Designing a minibinder against a Burkholderiales cupin barrel

An arginine on a target loop was this site's most distinctive residue, hydrogen bonding to the binder's backbone beside a hydrophobic patch of strands. The target was a Cupin 2 conserved barrel domain-containing protein from Burkholderiales, possibly just one domain of it. All structures and binding effects here came from a prediction model, with no laboratory testing.

Target: MGLLPCAPHGLANRLAFLPLRSLLMNLRHPSPLAGAYALDAAEPMAVAPVSTLQVGRCWFGQGTRSPPEGFRTSAAHEIAYVLRGRLLVQTESGSFEAVAGDTLTTSPAEPHSSTALEDSEVFFVLLDPK

Starting binder: SKNVRMTRVMIFNITEDLLELKGKEELRDKVAPEAAAKLGGKGFESVEEAAKELKEILKNHGVKLTLKEVEKAMYNYMPV

Predicted structure:
């Protein structure tokens, strides 16, 4: 039985302030869009203050694994829109396939890997907290 | 072909993380700007080739790293 110092304070409070989905990679399939105007907005990401924002495209030839070995933990908040192809994404919480039209979001620190099951291309945005 | 191009910010941040990995954070203000200036925006044939160049820069400042350590740090800043 001990004095309960700040450790339960810090850890428990920190976890209680973070939405569960911000600790995991999220996959979002798009809704069908039709008509003169349509809007298909994703759930908001919780992000720390951003110092820089970087955008680009990344292409994965069929069979390419990123990283080649092991897993990566994103150092930035990341948004990726799959322009084409099919990516097998493996995370600590499980695996899923992302295809054209899907949006992937992740916060820093979730280990994962991506393997192109087909030639694939993404548009990405990196939100750098540093 | 020169298919891999990382921004100066990516290189700066990767260098910071590698210095922290080796307990050499005091070298940040000297080494990270140099690495960013030399490698940021430069086209490489692969992440491995970029990692070799960053490893050499850090070695020249007395920071010993394996190629796999540098590659891993780079992949933490790659999309997807």
């Amino acid at each position: 039985m001990g004095l309960l110092p700040c450790a339960p304070h810090g850890l428990a409070n920190r976890l209680a302030f973070l939405p569960l989905r911000s600790l995991l990679m999220n996959l979002r399939h798009p809704s069908p869009l039709a008509g003169a105007y349509a809007l298909d907005a994703a759930e908001p990401m919780a992000v720390a203050p951003v110092s820089t924002l970087q955008v680009g495209r990344c292409w994965f030839g069929q069979g390419t694994r990123s990283p080649p070995e092991g897993f990566r933990t994103s150092a930035a908040h990341e948004i990726a829109y799959v322009l084409r192809g099919r990516l097998l994404v493996q995370t600590e919480s499980g695996s899923f396939e992302a295809v054209a039209g899907d949006t992937l979001t992740t916060s820093p620190a979730e280990p994962h890997s991506s393997t192109a099951l087909e030639d694939s291309e993404v548009f990405f945005v990196l939100l750098d907290p540093k | 072909s020169k298919n891999v191009r990382m921004t100066r910010v990516m290189i700066f941040n990767i260098t910071e993380d590698l210095l922290e990995l080796k307990g050499k954070e005091e070298l940040r203000d000297k080494v990270a700007p140099e690495a960013a200036a030399k490698l940021g925006g430069k086209g490489f044939e692969s992440v491995e080739e970029a990692a070799k160049e960053l490893k050499e820069i850090l070695k020249n400042h007395g920071v010993k790293l394996t190629l796999k350590e540098v590659e891993k740090a780079m992949y933490n800043y790659m999309p997807v």

The 80-residue binder leaned on its fourth helix and C-terminal tail, which met that arginine, Arg72, and the strands nearby. Its first helix reached the target's Gln54 and Lys130. Each variant was built on the current lead, the best design up to that point, and compared with it.

1. N76D altered a helix 4 asparagine that rested against target Thr73 and hydrogen bonded to the backbone there and at Ala75. The predicted effect was neutral, and the lead stood. Aspartate kept those interactions, probably because it has nearly the same shape, although binder Met10 left target Gln54.

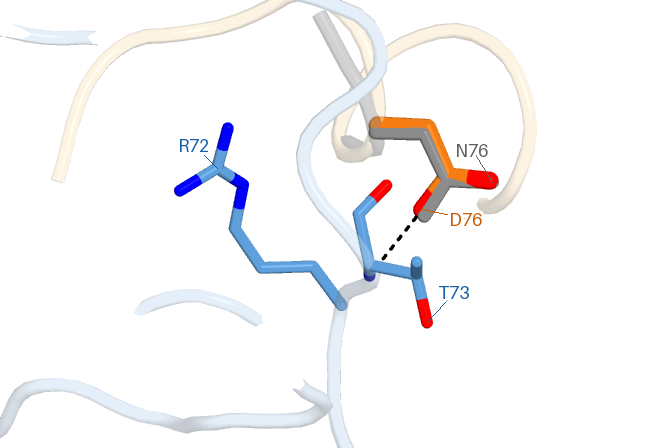
N76D near target Arg72 and Thr73, with the old side chain gray, the new one orange and target residues blue. The close-ups each come from a single predicted structure, whose polar contacts are dashed; the discussion ignores those that don't recur across predictions.

2. N13K replaced a helix 1 residue that only grazed target Asp128 and Lys130. The calculation had no preference, so the swap was dropped. Lysine settled against Asp128, but binder Glu16, Asp17 and Tyr77 lost their polar links to Lys130, perhaps cancelling any gain.

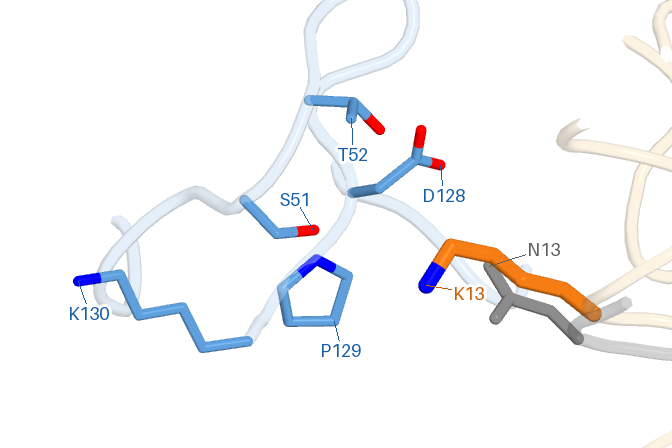
N13K with target Asp128, Pro129 and Lys130.

3. P79V changed a tail proline lying against target Cys58 and Phe124. The variant tied with the lead in silico and was set aside. Valine kept Phe124 and traded Cys58 for Leu126, suggesting that either small hydrophobic residue could fill this spot.

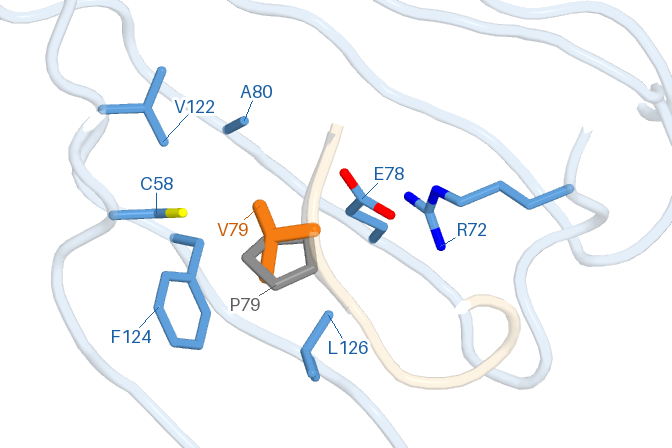
P79V with target Cys58, Phe124 and Leu126.

4. V9S, Y75L and M78S came together. Val9 in helix 1 had touched target Gln54, Tyr75 in helix 4 had covered target Pro67 and Pro68, and the backbones of Tyr75 and the tail's Met78 had bonded to target Arg72. The set was expected to hurt and was discarded. The model could not place this binder reliably. Shrinking three side chains may have removed too much surface, but none could be singled out.

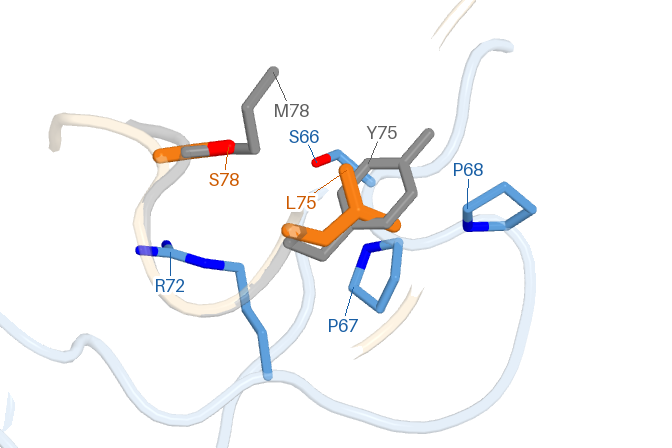
Y75L and M78S, laid onto the earlier design's pose, near target Pro67, Pro68 and Arg72.

5. F12R replaced a helix 1 phenylalanine with no lasting target contact. The variant outperformed the starting design in silico and became the current lead. Arginine merely brushed target Lys130, and binder Glu16 lost its salt bridge to that lysine, so the contacts did not explain the gain.

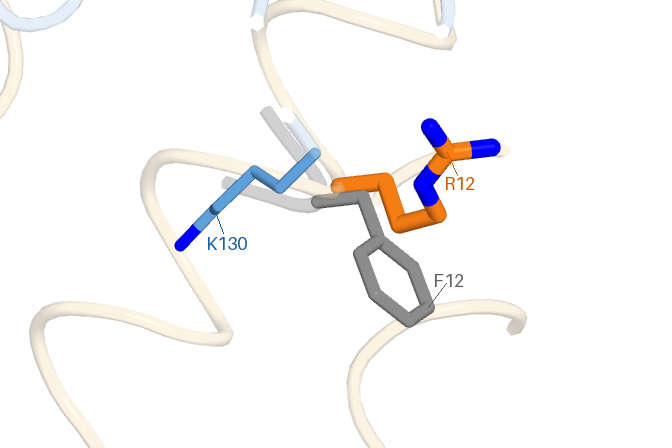
F12R with target Lys130.

6. P33G swapped a helix 2 proline away from the interface. Predicted binding was essentially unchanged, and proline stayed. Glycine made no steady contact either.

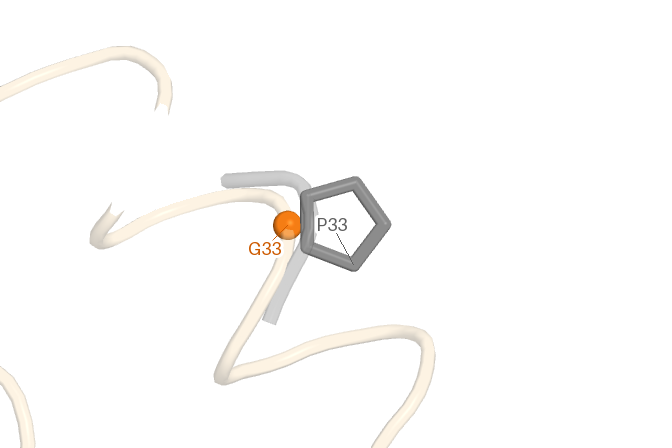
P33G, with no target residue close enough to draw.

7. I57T put a polar side chain into helix 3, where isoleucine had no regular partner on the target. The calculation was indifferent, and the lead held. Threonine likewise stayed clear of the target.

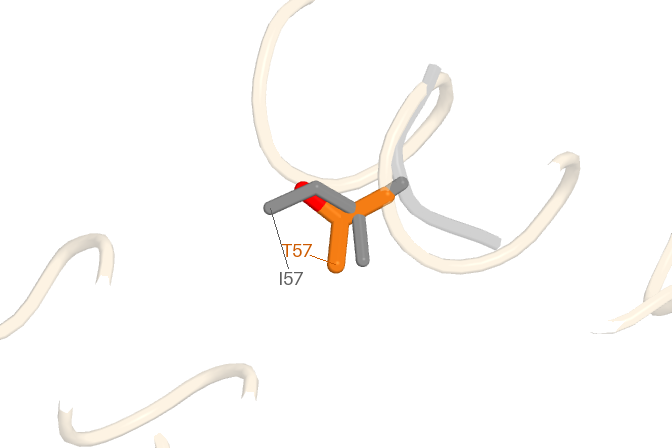
I57T, with no target residue within drawing range.

8. N13R was paired with M78L. In the current lead, binder Asn13 hydrogen bonded to target Asp128 and lay against Lys130, while Met78 bonded through its backbone to target Arg72. The pair was predicted to bind more tightly, and both swaps were carried forward. Arg13 hydrogen bonded to the backbone of target Pro129, and Leu78 kept the Arg72 bond. Binder Thr7 gained contact with target Gln54, while Asp17 lost its salt bridge to Lys130. Arginine's reach and hydrogen-bond donors plausibly suited this edge, but neither swap was tested alone.

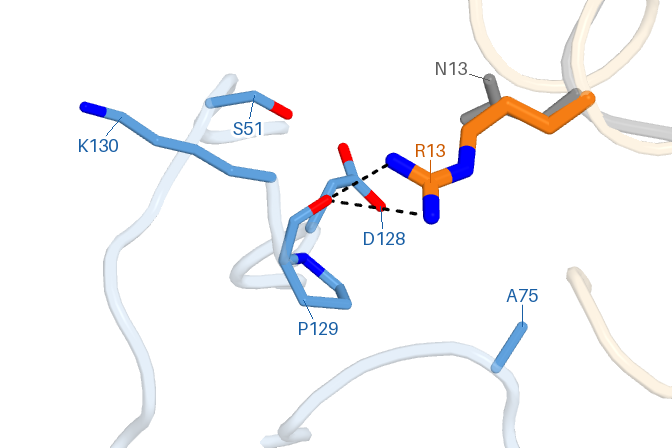
N13R with target Ala75, Asp128, Pro129 and Lys130.

9. K72F and Y75H both fell in helix 4, where Lys72 had skimmed target Phe71 and Tyr75 had covered the target's proline pair. The calculation strongly disfavored them, and both were dropped. The new phenylalanine met target Pro67, Phe71 and Arg72, and histidine added a hydrogen bond to Ser66. However, binder Asn76 lost its bond to target Thr73, and Met10 replaced Thr7 and Val9 against target Gln54. The new contacts may have pulled the binder out of position.

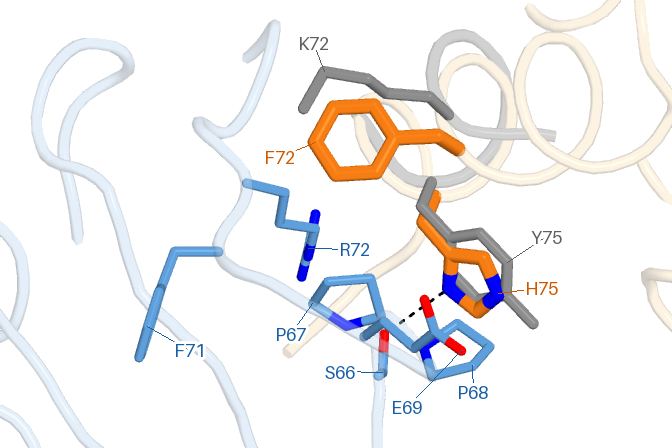
K72F and Y75H with target Ser66, Pro67, Pro68, Phe71 and Arg72.

10. V9Y, R13T and Y75F changed the binder residues touching target Gln54, the Pro129 backbone and the proline pair, respectively. The predicted effect was negative, leaving the lead in place. Tyr9 added contact with target Thr52 and a hydrogen bond to Asp128, and Phe75 kept tyrosine's contacts. Thr13 hardly reached target Lys130 and lost the Pro129 bond, a possible cause that this combination could not isolate.

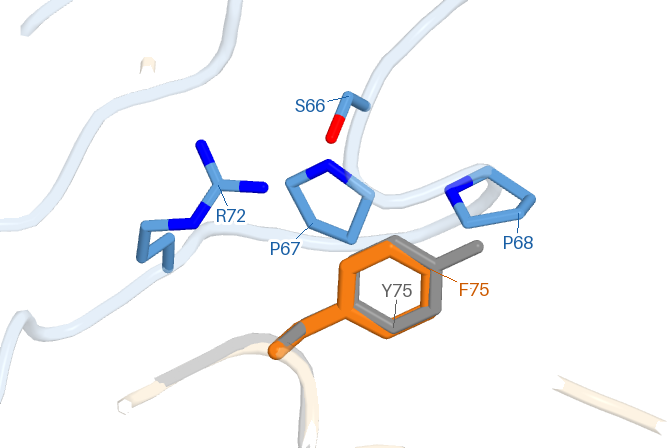
Y75F with target Pro67, Pro68 and Arg72.

11. A73V enlarged a helix 4 residue that had no steady contact with the target. It was favored by the calculation and joined the lead. Valine made no such contact either, so any benefit was presumably indirect, perhaps through packing within the binder.

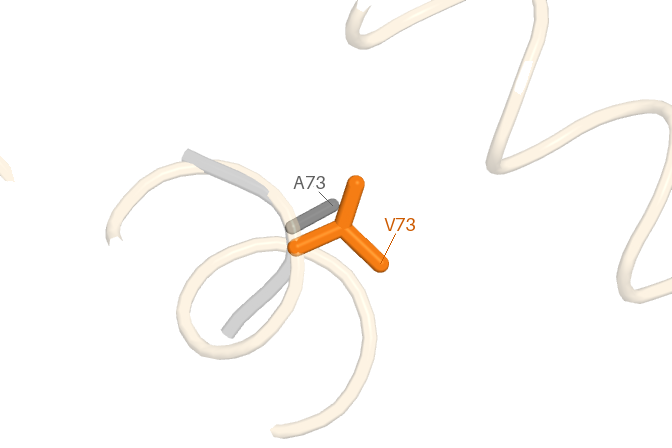
A73V, with no target residue near enough to show.

12. R13F, Y75W and V80I were combined. Binder Arg13 by now formed a salt bridge with target Asp128, bonded to the Ala75 backbone and touched Pro129. Tyr75 still covered the prolines, and the terminal Val80 sat against target Phe60 and Val122, its backbone bonded to Arg72, Glu78 and Ser114. The variant underperformed in silico and was not kept. Trp75 preserved tyrosine's contacts, and Ile80 additionally reached target Leu104 and Ser66. Phe13 lay against Asp128 and Lys130 without arginine's polar bonds, a loss that may have outweighed the contacts gained elsewhere.

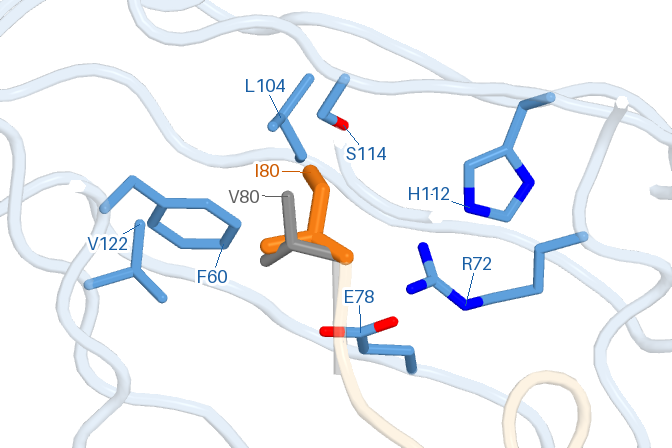
V80I with target Phe60, Arg72, Glu78, Leu104, Ser114 and Val122.

13. I11F in helix 1, G23N in a loop and I57T in helix 3 all changed residues without stable target contacts. Together they were expected to help, and all three entered the lead. The new side chains also stayed off the target, leaving the gain unexplained. I57T alone had been neutral on an earlier lead, which hinted at the other swaps or the combination.

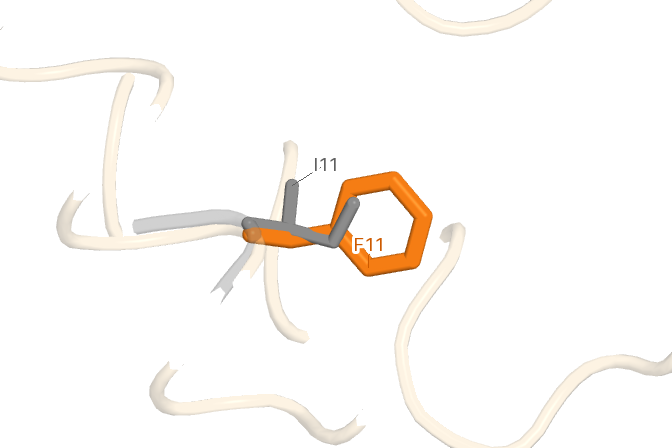
I11F, with no target residue close enough to appear.

14. K68N replaced a helix 4 lysine that had begun in a salt bridge with target Glu69 but now scarcely met it. The predicted effect was negligible, and lysine stayed. Asparagine had no steady partner, suggesting that this charge pair mattered little by then.

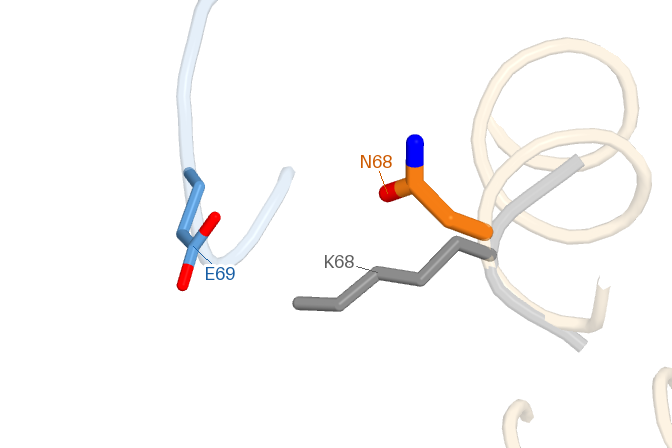
K68N with target Glu69.

15. M10S, Y75L and N76F came next. Met10 in helix 1 had lightly touched target Gln54 and Leu126, Tyr75 had covered the prolines, and Asn76 had gripped target Thr73. The variant was predicted to bind much more weakly and was rejected. Ser10 hydrogen bonded to Gln54 and Leu75 still met the prolines, but Phe76 kept only the backbone bond to target Ala75. Binder Arg13 also shifted and gave up its Asp128 salt bridge. Either loss might have contributed.

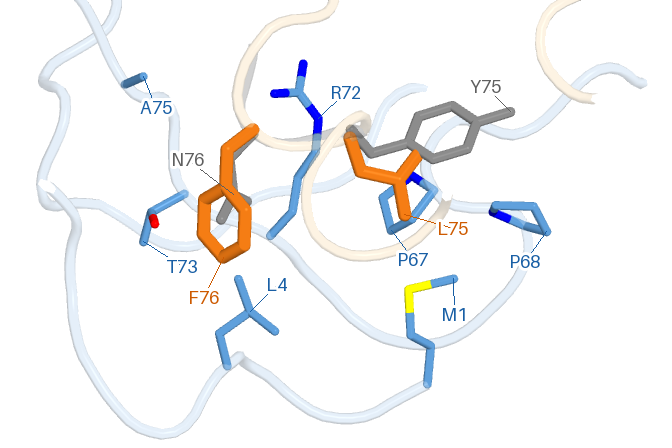
Y75L and N76F with target Pro67, Pro68, Arg72, Thr73 and Ala75.

16. N76L, L78Q and P79L altered the end of helix 4 and the tail, which had held target Thr73 and Ala75, Arg72, and Cys58 and Phe124, respectively. The predicted effect was strongly negative, so the lead was retained. No trustworthy binding arrangement emerged. Leucine could not have supplied Asn76's side-chain hydrogen bond, though the other swaps may have mattered as much.

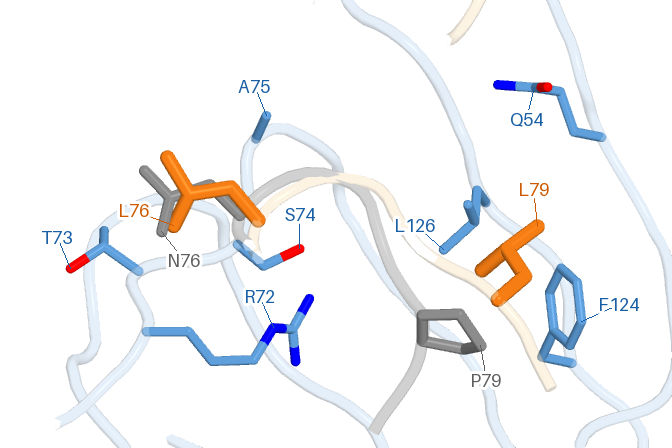
N76L and P79L, laid onto the earlier design's pose, near target Thr73, Ala75, Phe124 and Leu126.

The best design was variant 13, carrying I11F, F12R, N13R, G23N, I57T, A73V and M78L. It far outperformed the start in silico, with a confidently predicted interface.

Final binder: SKNVRMTRVMFRRITEDLLELKNKEELRDKVAPEAAAKLGGKGFESVEEAAKELKETLKNHGVKLTLKEVEKVMYNYLPV

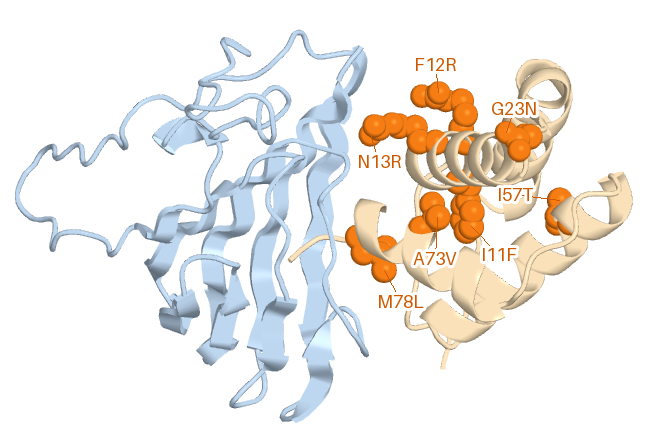
The final complex, with the target pale blue, the binder pale orange and side chains that differ from the start as orange spheres.

For this target, the predictions favored an interface carried by binder positions 75 to 80. That meant tyrosine at 75 over the target's prolines, asparagine or aspartate at 76 for target Thr73, and Tyr77 against target Ala75. The backbone at 75, 78 and 80 bonded to target Arg72, while small hydrophobic residues at 79 and 80 covered target Phe124, Phe60 and Val122. In helix 1, Thr7 and Val9 met target Gln54, and the favored designs had arginine at 13, near target Asp128 and Pro129.

The calculations argued against replacing Tyr75 or Arg13, or putting a bulky hydrophobic residue at 76, although all that evidence came from combined swaps. Salt bridges to target Lys130 and Glu69 appeared dispensable. Extra contacts did not ensure better predicted binding, and several gains came from positions off the interface.